# Mutating a nanobody against a bacterial DUF5615 domain-containing protein

The target was a bacterial DUF5615 domain-containing protein: MKILFDQGTPVPLRLALSGHDVATAAELGWSRLSNGELIAAAETSGFECMITTDQNLKYQQNLTQRKVAIVVLLSASWPRIRAHCETVLAAVESTPAGGYREVPIGQASR

The starting nanobody, numbered sequentially along its chain, was: DVQLVESGGGLVQPGGSLRLSCAASGFTFSRAPMSWFRQAPGKEREFIGAINTRGDSTYYADSEKGRFTISRDNSKNTLYLQMNSLRPEDTAVYYCAAFAFTGSRRGRILAYWGQGTLVTVSS

The predicted pose of the binder on its target:
């Protein structure tokens, strides 16, 4: 699966997504794109999923006609996300094209 | 070796038109989504737009709607940017970029960049 991280998504998360092709917005020169622009550029470039930590995305964007799956992590804290990487991986693999999913992130372990 | 070589830049008067080319080698061009960027003096690099692998779908940044057209010819391994109604603020170095999806268990998408071609819009 071809996966894009927005600017708010912790880069180390890519290590938990082995078997998928990951790029960050910064690596593609897309750091300054608005949410709407980022989604559209991702669709045009053949991305299948975007991971974001922006919980307001669904209020800002019309997601009903998008071809890219959107996975929203309900925390931007890497220590918390790190402790729940299998939950993130499962959400990415189970969210269909054009789907939208919010992933609750529990406490950091230790 | 992946190479992207931009050409077609130069000096043009306001209101003029210019077509940039990006010649690609060292990868399967027809499998790579492509993009154009530019960097004006003293500014950060700016996304212009993207085109899918087949060339039948494009996206343009909101700031560039209506004046610029991206196309590709997969038989010639060449990406194009048609620029019309040029203005002095379009003066910049223009870059093409290719995104190579490896599909490997490393999980990396590689971005390749050209050296750029200078466009100067001045009376």
């Amino acid at each position: 699966m071809k996966i894009l991280f927005d600017q708010g998504t912790p880069v180390p998360l890519r290590l938990a997504l082995s078997g998928h092709d990951v790029a960050t917005a910064a690596e593609l020169g897309w750091s300054r794109l608005s949410n709407g622009e980022l989604i559209a550029a991702a669709e045009t470039s053949g991305f299948e999923c975007m991971i974001t930590t922006d919980q307001n995305l669904k209020y800002q964007q019309n997601l009903t006609q998008r071809k890219v799956a959107i996975v929203v992590l309900l925390s931007a804290s890497w220590p918390r996300i790190r402790a729940h990487c299998e939950t993130v991986l499962a959400a990415v693999e189970s969210t269909p094209a054009g789907g939208y999913r919010e992933v609750p992130i529990g406490q950091a372990s230790r | 070796d992946v190479q992207l070589v931009e050409s077609g830049g130069g000096l043009v008067q306001p209101g003029g038109s210019l077509r940039l080319s990006c010649a690609a080698s060292g990868f399967t061009f027809s499998r790579a989504p492509m993009s154009w960027f530019r960097q004006a003096p003293g500014k950060e690099r700016e996304f212009i737009g993207a085109i899918n692998t087949r060339g039948d779908s494009t996206y343009y940044a909101d700031s560039e709607k209506g004046r610029f057209t991206i196309s590709r010819d997969n038989s010639k391994n060449t990406l194009y940017l048609q620029m019309n109604s040029l203005r002095p603020e379009d003066t910049a170095v223009y870059y093409c970029a290719a995104f190579a999806f490896t599909g490997s268990r490393r999980g990396r998408i590689l971005a390749y960049w050209g050296q750029g071609t200078l466009v100067t819009v001045s009376s």

All structures and binding changes described here were computed rather than measured, and reflect a model's assessment of each predicted interface.

## CDR3 and CDR2 on the target surface

The first variant, F101Q/R105L/A111R, was predicted to bind far more weakly than the starting design, the initial reference. In the binder's CDR3, F101 had packed against target K2 and F47, R105 had no steady partner, and A111 had grazed target E27 and L28. The variant could not be placed reliably on the target, so its contacts offered no explanation.

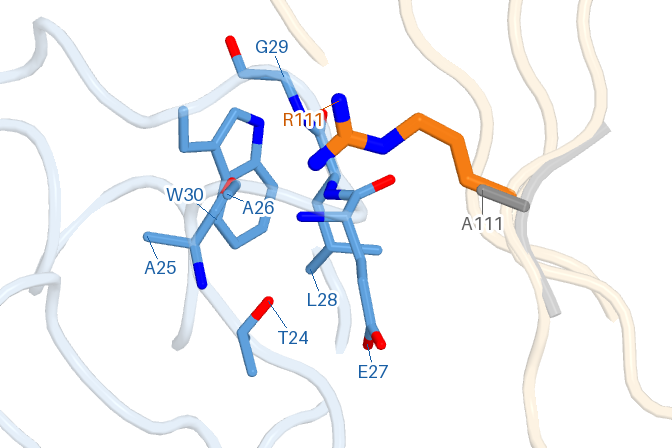
A111R near target E27 and L28, with the variant laid onto the reference pose, the old side chain gray, the new one orange and target residues blue. Each close-up shows one of several predicted models, with close polar atoms joined by dashes; the text follows the consensus of the predictions, so the two can differ.

Y59R, in CDR2, had a negative predicted effect. The tyrosine had lain across target E37, A40, A41 and T44, along a helix, whereas arginine reached only A40 and T44. Nearby, binder N52 replaced A50 in packing on target T44. A flexible, charged side chain probably covered this alanine-rich surface less well than a flat ring.

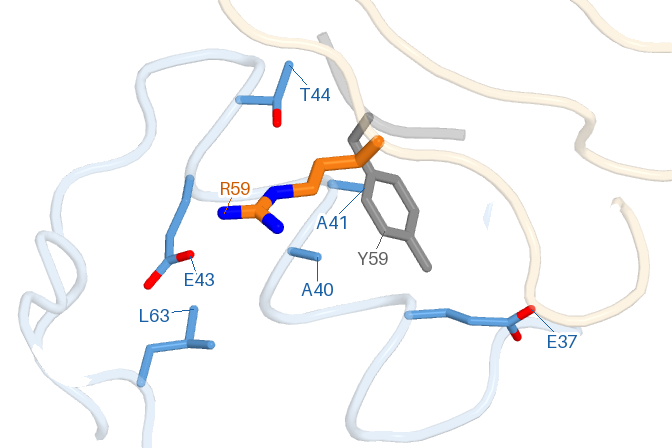
Y59R beside target E37, A40, A41 and T44.

With F101D, predicted binding stayed about the same. The ring's packing on target K2 and F47 disappeared, and the aspartate sat near the like charge of target D21. Meanwhile, binder I109 exchanged packing on target V22 for K2, and binder A111 settled against target L28. These adjustments may have offset the loss, but the mutation was not kept.

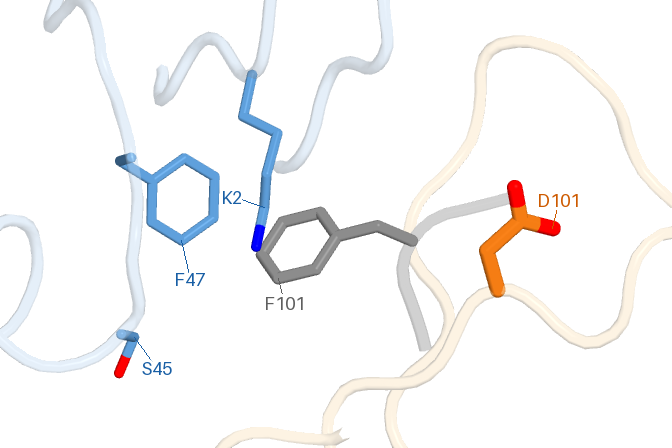
F101D with target K2, S45 and F47.

The CDR2 pair N52V/Y59H was predicted to weaken binding greatly. Binder N52 had only brushed target T44, while Y59 had covered the helix from E37 to T44. No dependable pose emerged for the variant. The tyrosine had more to lose, making its replacement the likelier cause, although neither mutation was tried alone.

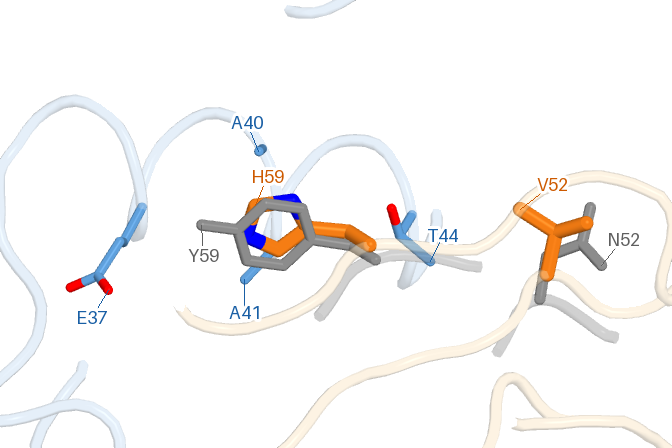
N52V/Y59H facing target E37, A40, A41 and T44.

For S57Y/I109L, the predicted effect was strongly negative. S57, in CDR2, had been at the fringe of target T44. I109, in CDR3, had packed on target D21, V22, A23 and F47 and formed a backbone-to-backbone hydrogen bond with V22. The variant's position was uncertain, leaving it open whether the bulky tyrosine or the differently branched leucine was responsible.

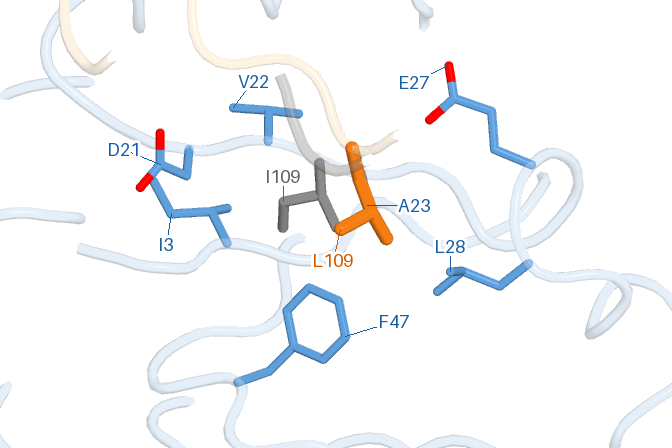
I109L among target D21, V22, A23 and F47.

Replacing two CDR3 glycines, in G103K/G107V, gave much weaker predicted binding. Binder G103 had made no lasting contact, while the backbone of G107 had hydrogen-bonded to that of target V22. The model found no convincing arrangement for the new complex. Glycine permits backbone angles that other residues resist, so a distorted loop was one possible explanation.

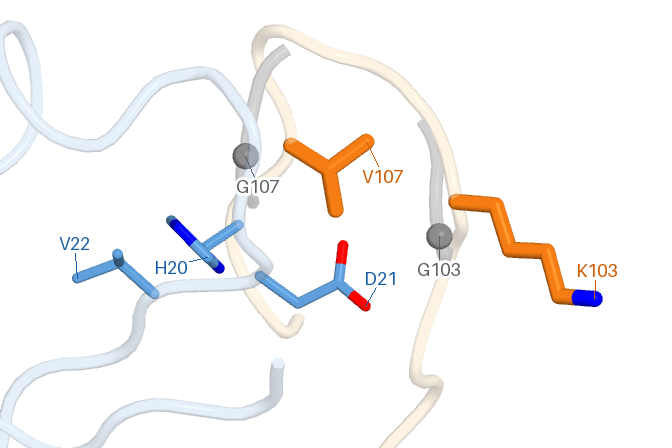
G103K/G107V near target H20, D21 and V22.

Y59N/G107Y made little difference to predicted binding. The asparagine kept packing on target A40 and A41, lost E37, and hydrogen-bonded to T44, against which binder N52 now packed. Binder Y107 gave up the backbone bond to target V22 and leaned on S18 instead. Gains and losses may have cancelled, and the starting design remained the reference.

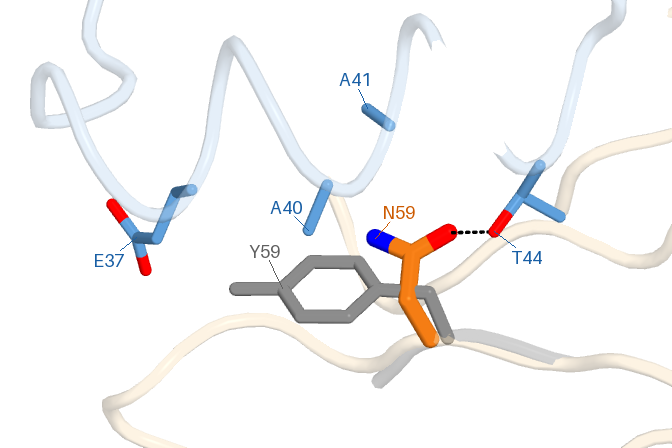
Y59N alongside target E37, A40, A41 and T44.

## CDR3 along the target's D21–A23 strand and at L28 and W30

The I109V variant was predicted to bind more tightly, and it became the reference. Valine preserved the packing on target D21, V22, A23 and F47 and the backbone bond to V22. In addition, binder T102 now hydrogen-bonded to target D21 through both backbone and side chain. Valine shares isoleucine's strand-favoring branch at the beta carbon but is one carbon smaller, which may have let the loop settle closer to the target.

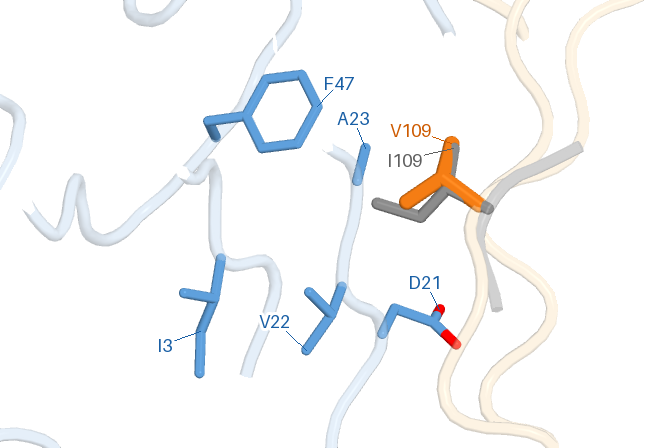
I109V against target D21, V22, A23 and F47.

On this background, F99W/F101T had a large negative effect on predicted binding. Binder F99 had rested on target L28 and W30, and F101 on target K2, D21 and F47. No trustworthy pose was obtained afterwards. Since F101D had earlier been tolerated, crowding by the tryptophan was a reasonable suspicion, though an untested one.

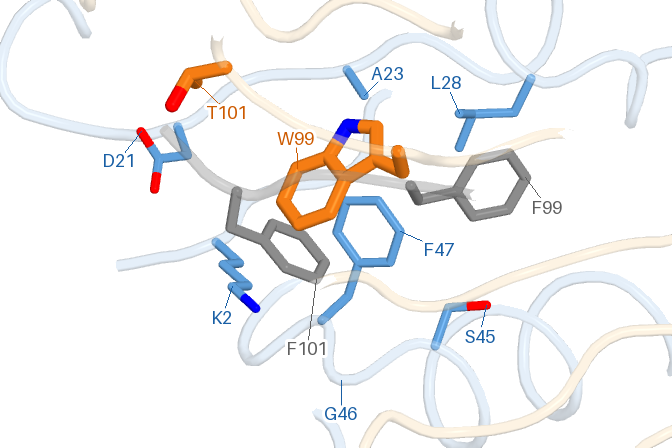
F99W/F101T with target K2, D21, L28 and F47.

F99I/S104G tightened predicted binding, and both mutations were carried forward. Isoleucine maintained the hydrophobic contact with target L28 and W30. Binder S104 had only skimmed target S18, whereas G104 made a backbone hydrogen bond to target D21, and binder G107 lost its bond to target V22. Glycine may have helped the loop turn its backbone toward the aspartate, but the two mutations' contributions could not be separated.

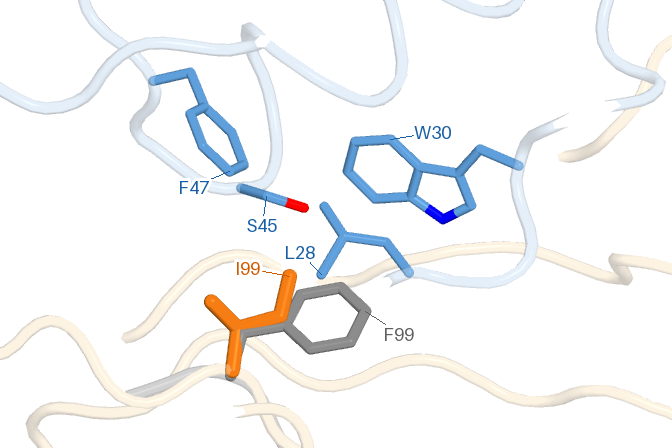
F99I next to target L28, W30, S45 and F47.

The variant G107W/R108L was predicted to bind more weakly than this new reference. Where glycine had made only glancing contacts, tryptophan packed on target R14 and L15 and formed a backbone hydrogen bond to R14. Binder R108 had been near the like charge of target R14 but also salt-bridged to E27, while leucine scarcely reached the target. Losing that bridge may have outweighed the added packing.

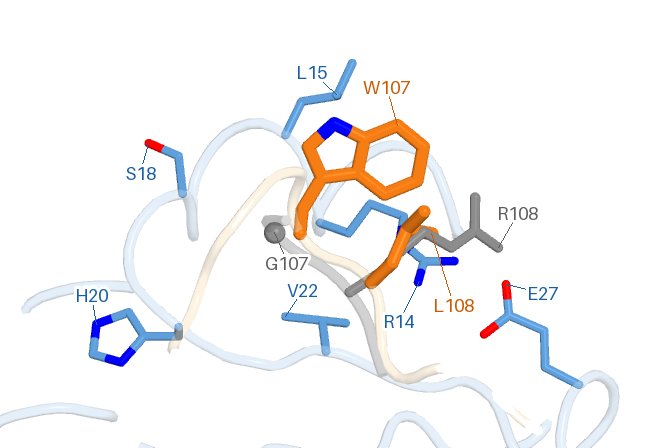
G107W/R108L near target R14, L15, V22 and E27.

Predicted binding fell sharply with G103V/V109L. In the reference, the backbone of binder G103 had hydrogen-bonded to target D21, but valine made no steady contact. Leucine kept the backbone bond to target V22 and most of the packing, except on V22 itself. Binder D62 lost its contacts with target E37, and binder F101 left target F47. New contacts from binder N52 to target T44 and from binder G107 to target V22 apparently did not compensate. Such scattered changes suggested that the whole nanobody had shifted.

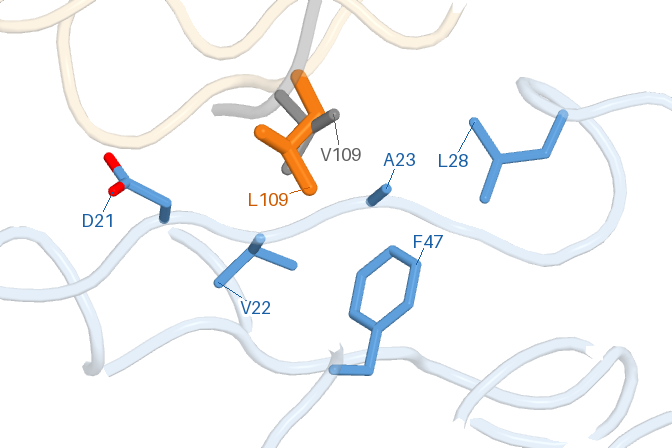
V109L beside target D21, V22, A23 and F47.

## The interface rim and the surface around target W30 and T44

R54S left predicted binding essentially unchanged and was not retained. Neither arginine nor serine at this CDR2 position held a steady contact with the target, consistent with a site that contributed little to the interface.

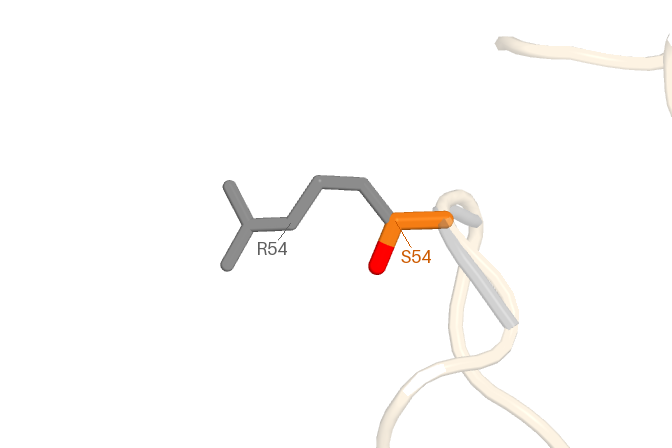
R54S, with no target residue close enough to be drawn.

The predicted effect of I99Y/A100E/A111V was positive, making this variant the reference. Tyrosine kept the packing on target L28 and W30 and added hydrogen bonds to W30 and the backbone of L28. Binder position 100 still had no steady partner, position 111 still only grazed target E27 and L28, and V109 lost its packing on target V22. A ring tipped with a hydroxyl suits a hydrophobic patch with polar edges, so Y99 was the most plausible contributor, although it was never isolated.

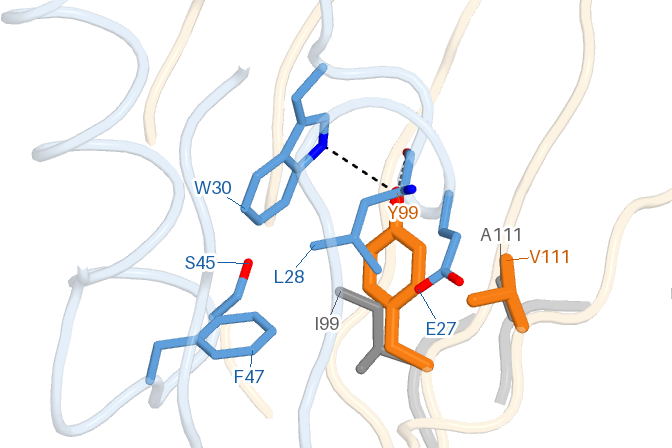
I99Y/A111V with target E27, L28 and W30.

S35I/T58L, in CDR1 and CDR2, was predicted to bind more weakly. Both sites stayed marginal: binder residue 35 brushed target W30 and now also S45, while residue 58 remained just within reach of target T44. Binder F47 and A50 gained packing on target A41 and T44, respectively, but binder D62 lost its backbone hydrogen bond and packing with target E37. The larger side chains may have changed how this face sat on the helix.

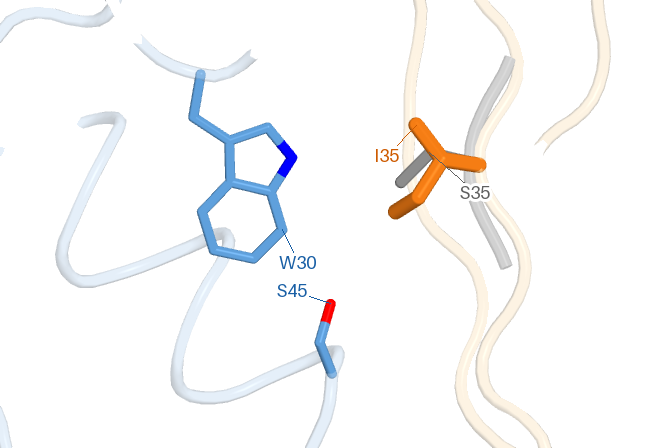
S35I near target W30 and S45.

With S35V/N52Q/G104K, the nanobody was predicted to bind far more weakly. Binder residue 35 lost its faint contact with target W30, while residue 52 went from brushing target T44 to packing on it. Lysine at 104 lacked glycine's backbone bond to target D21. Binder V109 also came away from target F47, and framework W113 from target L28 and G29. A disturbed CDR3 turn would fit these losses, though any of the mutations could have contributed.

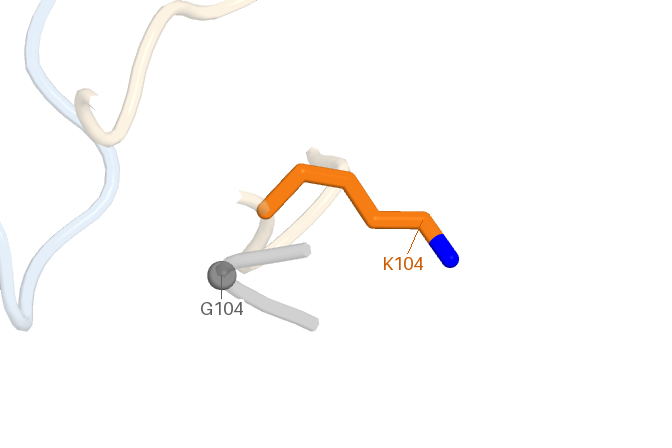
G104K, with the old binder laid onto the new pose and no target residue near enough to be drawn.

## The interface as a whole

The best design overall was the reference established by I99Y/A100E/A111V. It differed from the start by F99Y/A100E/S104G/I109V/A111V and was predicted to bind far more tightly, with a confidently modelled interface.

Its sequence was: DVQLVESGGGLVQPGGSLRLSCAASGFTFSRAPMSWFRQAPGKEREFIGAINTRGDSTYYADSEKGRFTISRDNSKNTLYLQMNSLRPEDTAVYYCAAYEFTGGRRGRVLVYWGQGTLVTVSS

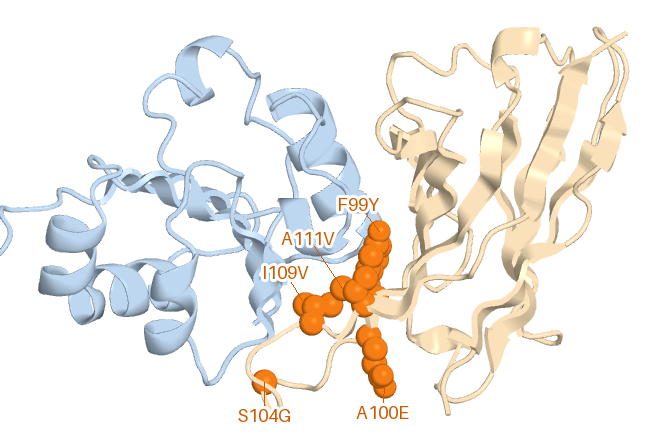
The whole final complex, with the target pale blue, the binder pale orange and the side chains that differ from the start as orange spheres.

The predictions favored a CDR3 that fitted closely along the target's D21–A23 strand. Binder position 109 did best with a compact, beta-branched valine, packed on target D21, A23 and F47 and backbone-bonded to V22. Binder T102, G103 and G104 offered their backbones to target D21. At binder position 99, the favored designs put a hydrophobic side chain on target L28 and W30, with tyrosine also supplying hydrogen bonds. Binder F101 added packing but appeared replaceable.

Elsewhere, the favored interface laid binder Y59 across the target helix, with D62 backbone-bonded to target E37 and P33 against target S45. The framework aromatics F37, F47 and W113 covered target L28, G29, W30 and L33, and framework E44 formed a salt bridge with target R32.

In the binder, the predictions argued directly against arginine at 59. They also disfavored variants with leucine at 109, tryptophan at 99, larger residues in place of G103 or G104, branched hydrophobic residues at 35, or no arginine at 108. Those changes always came with other mutations, so each remained a caution rather than an established cause.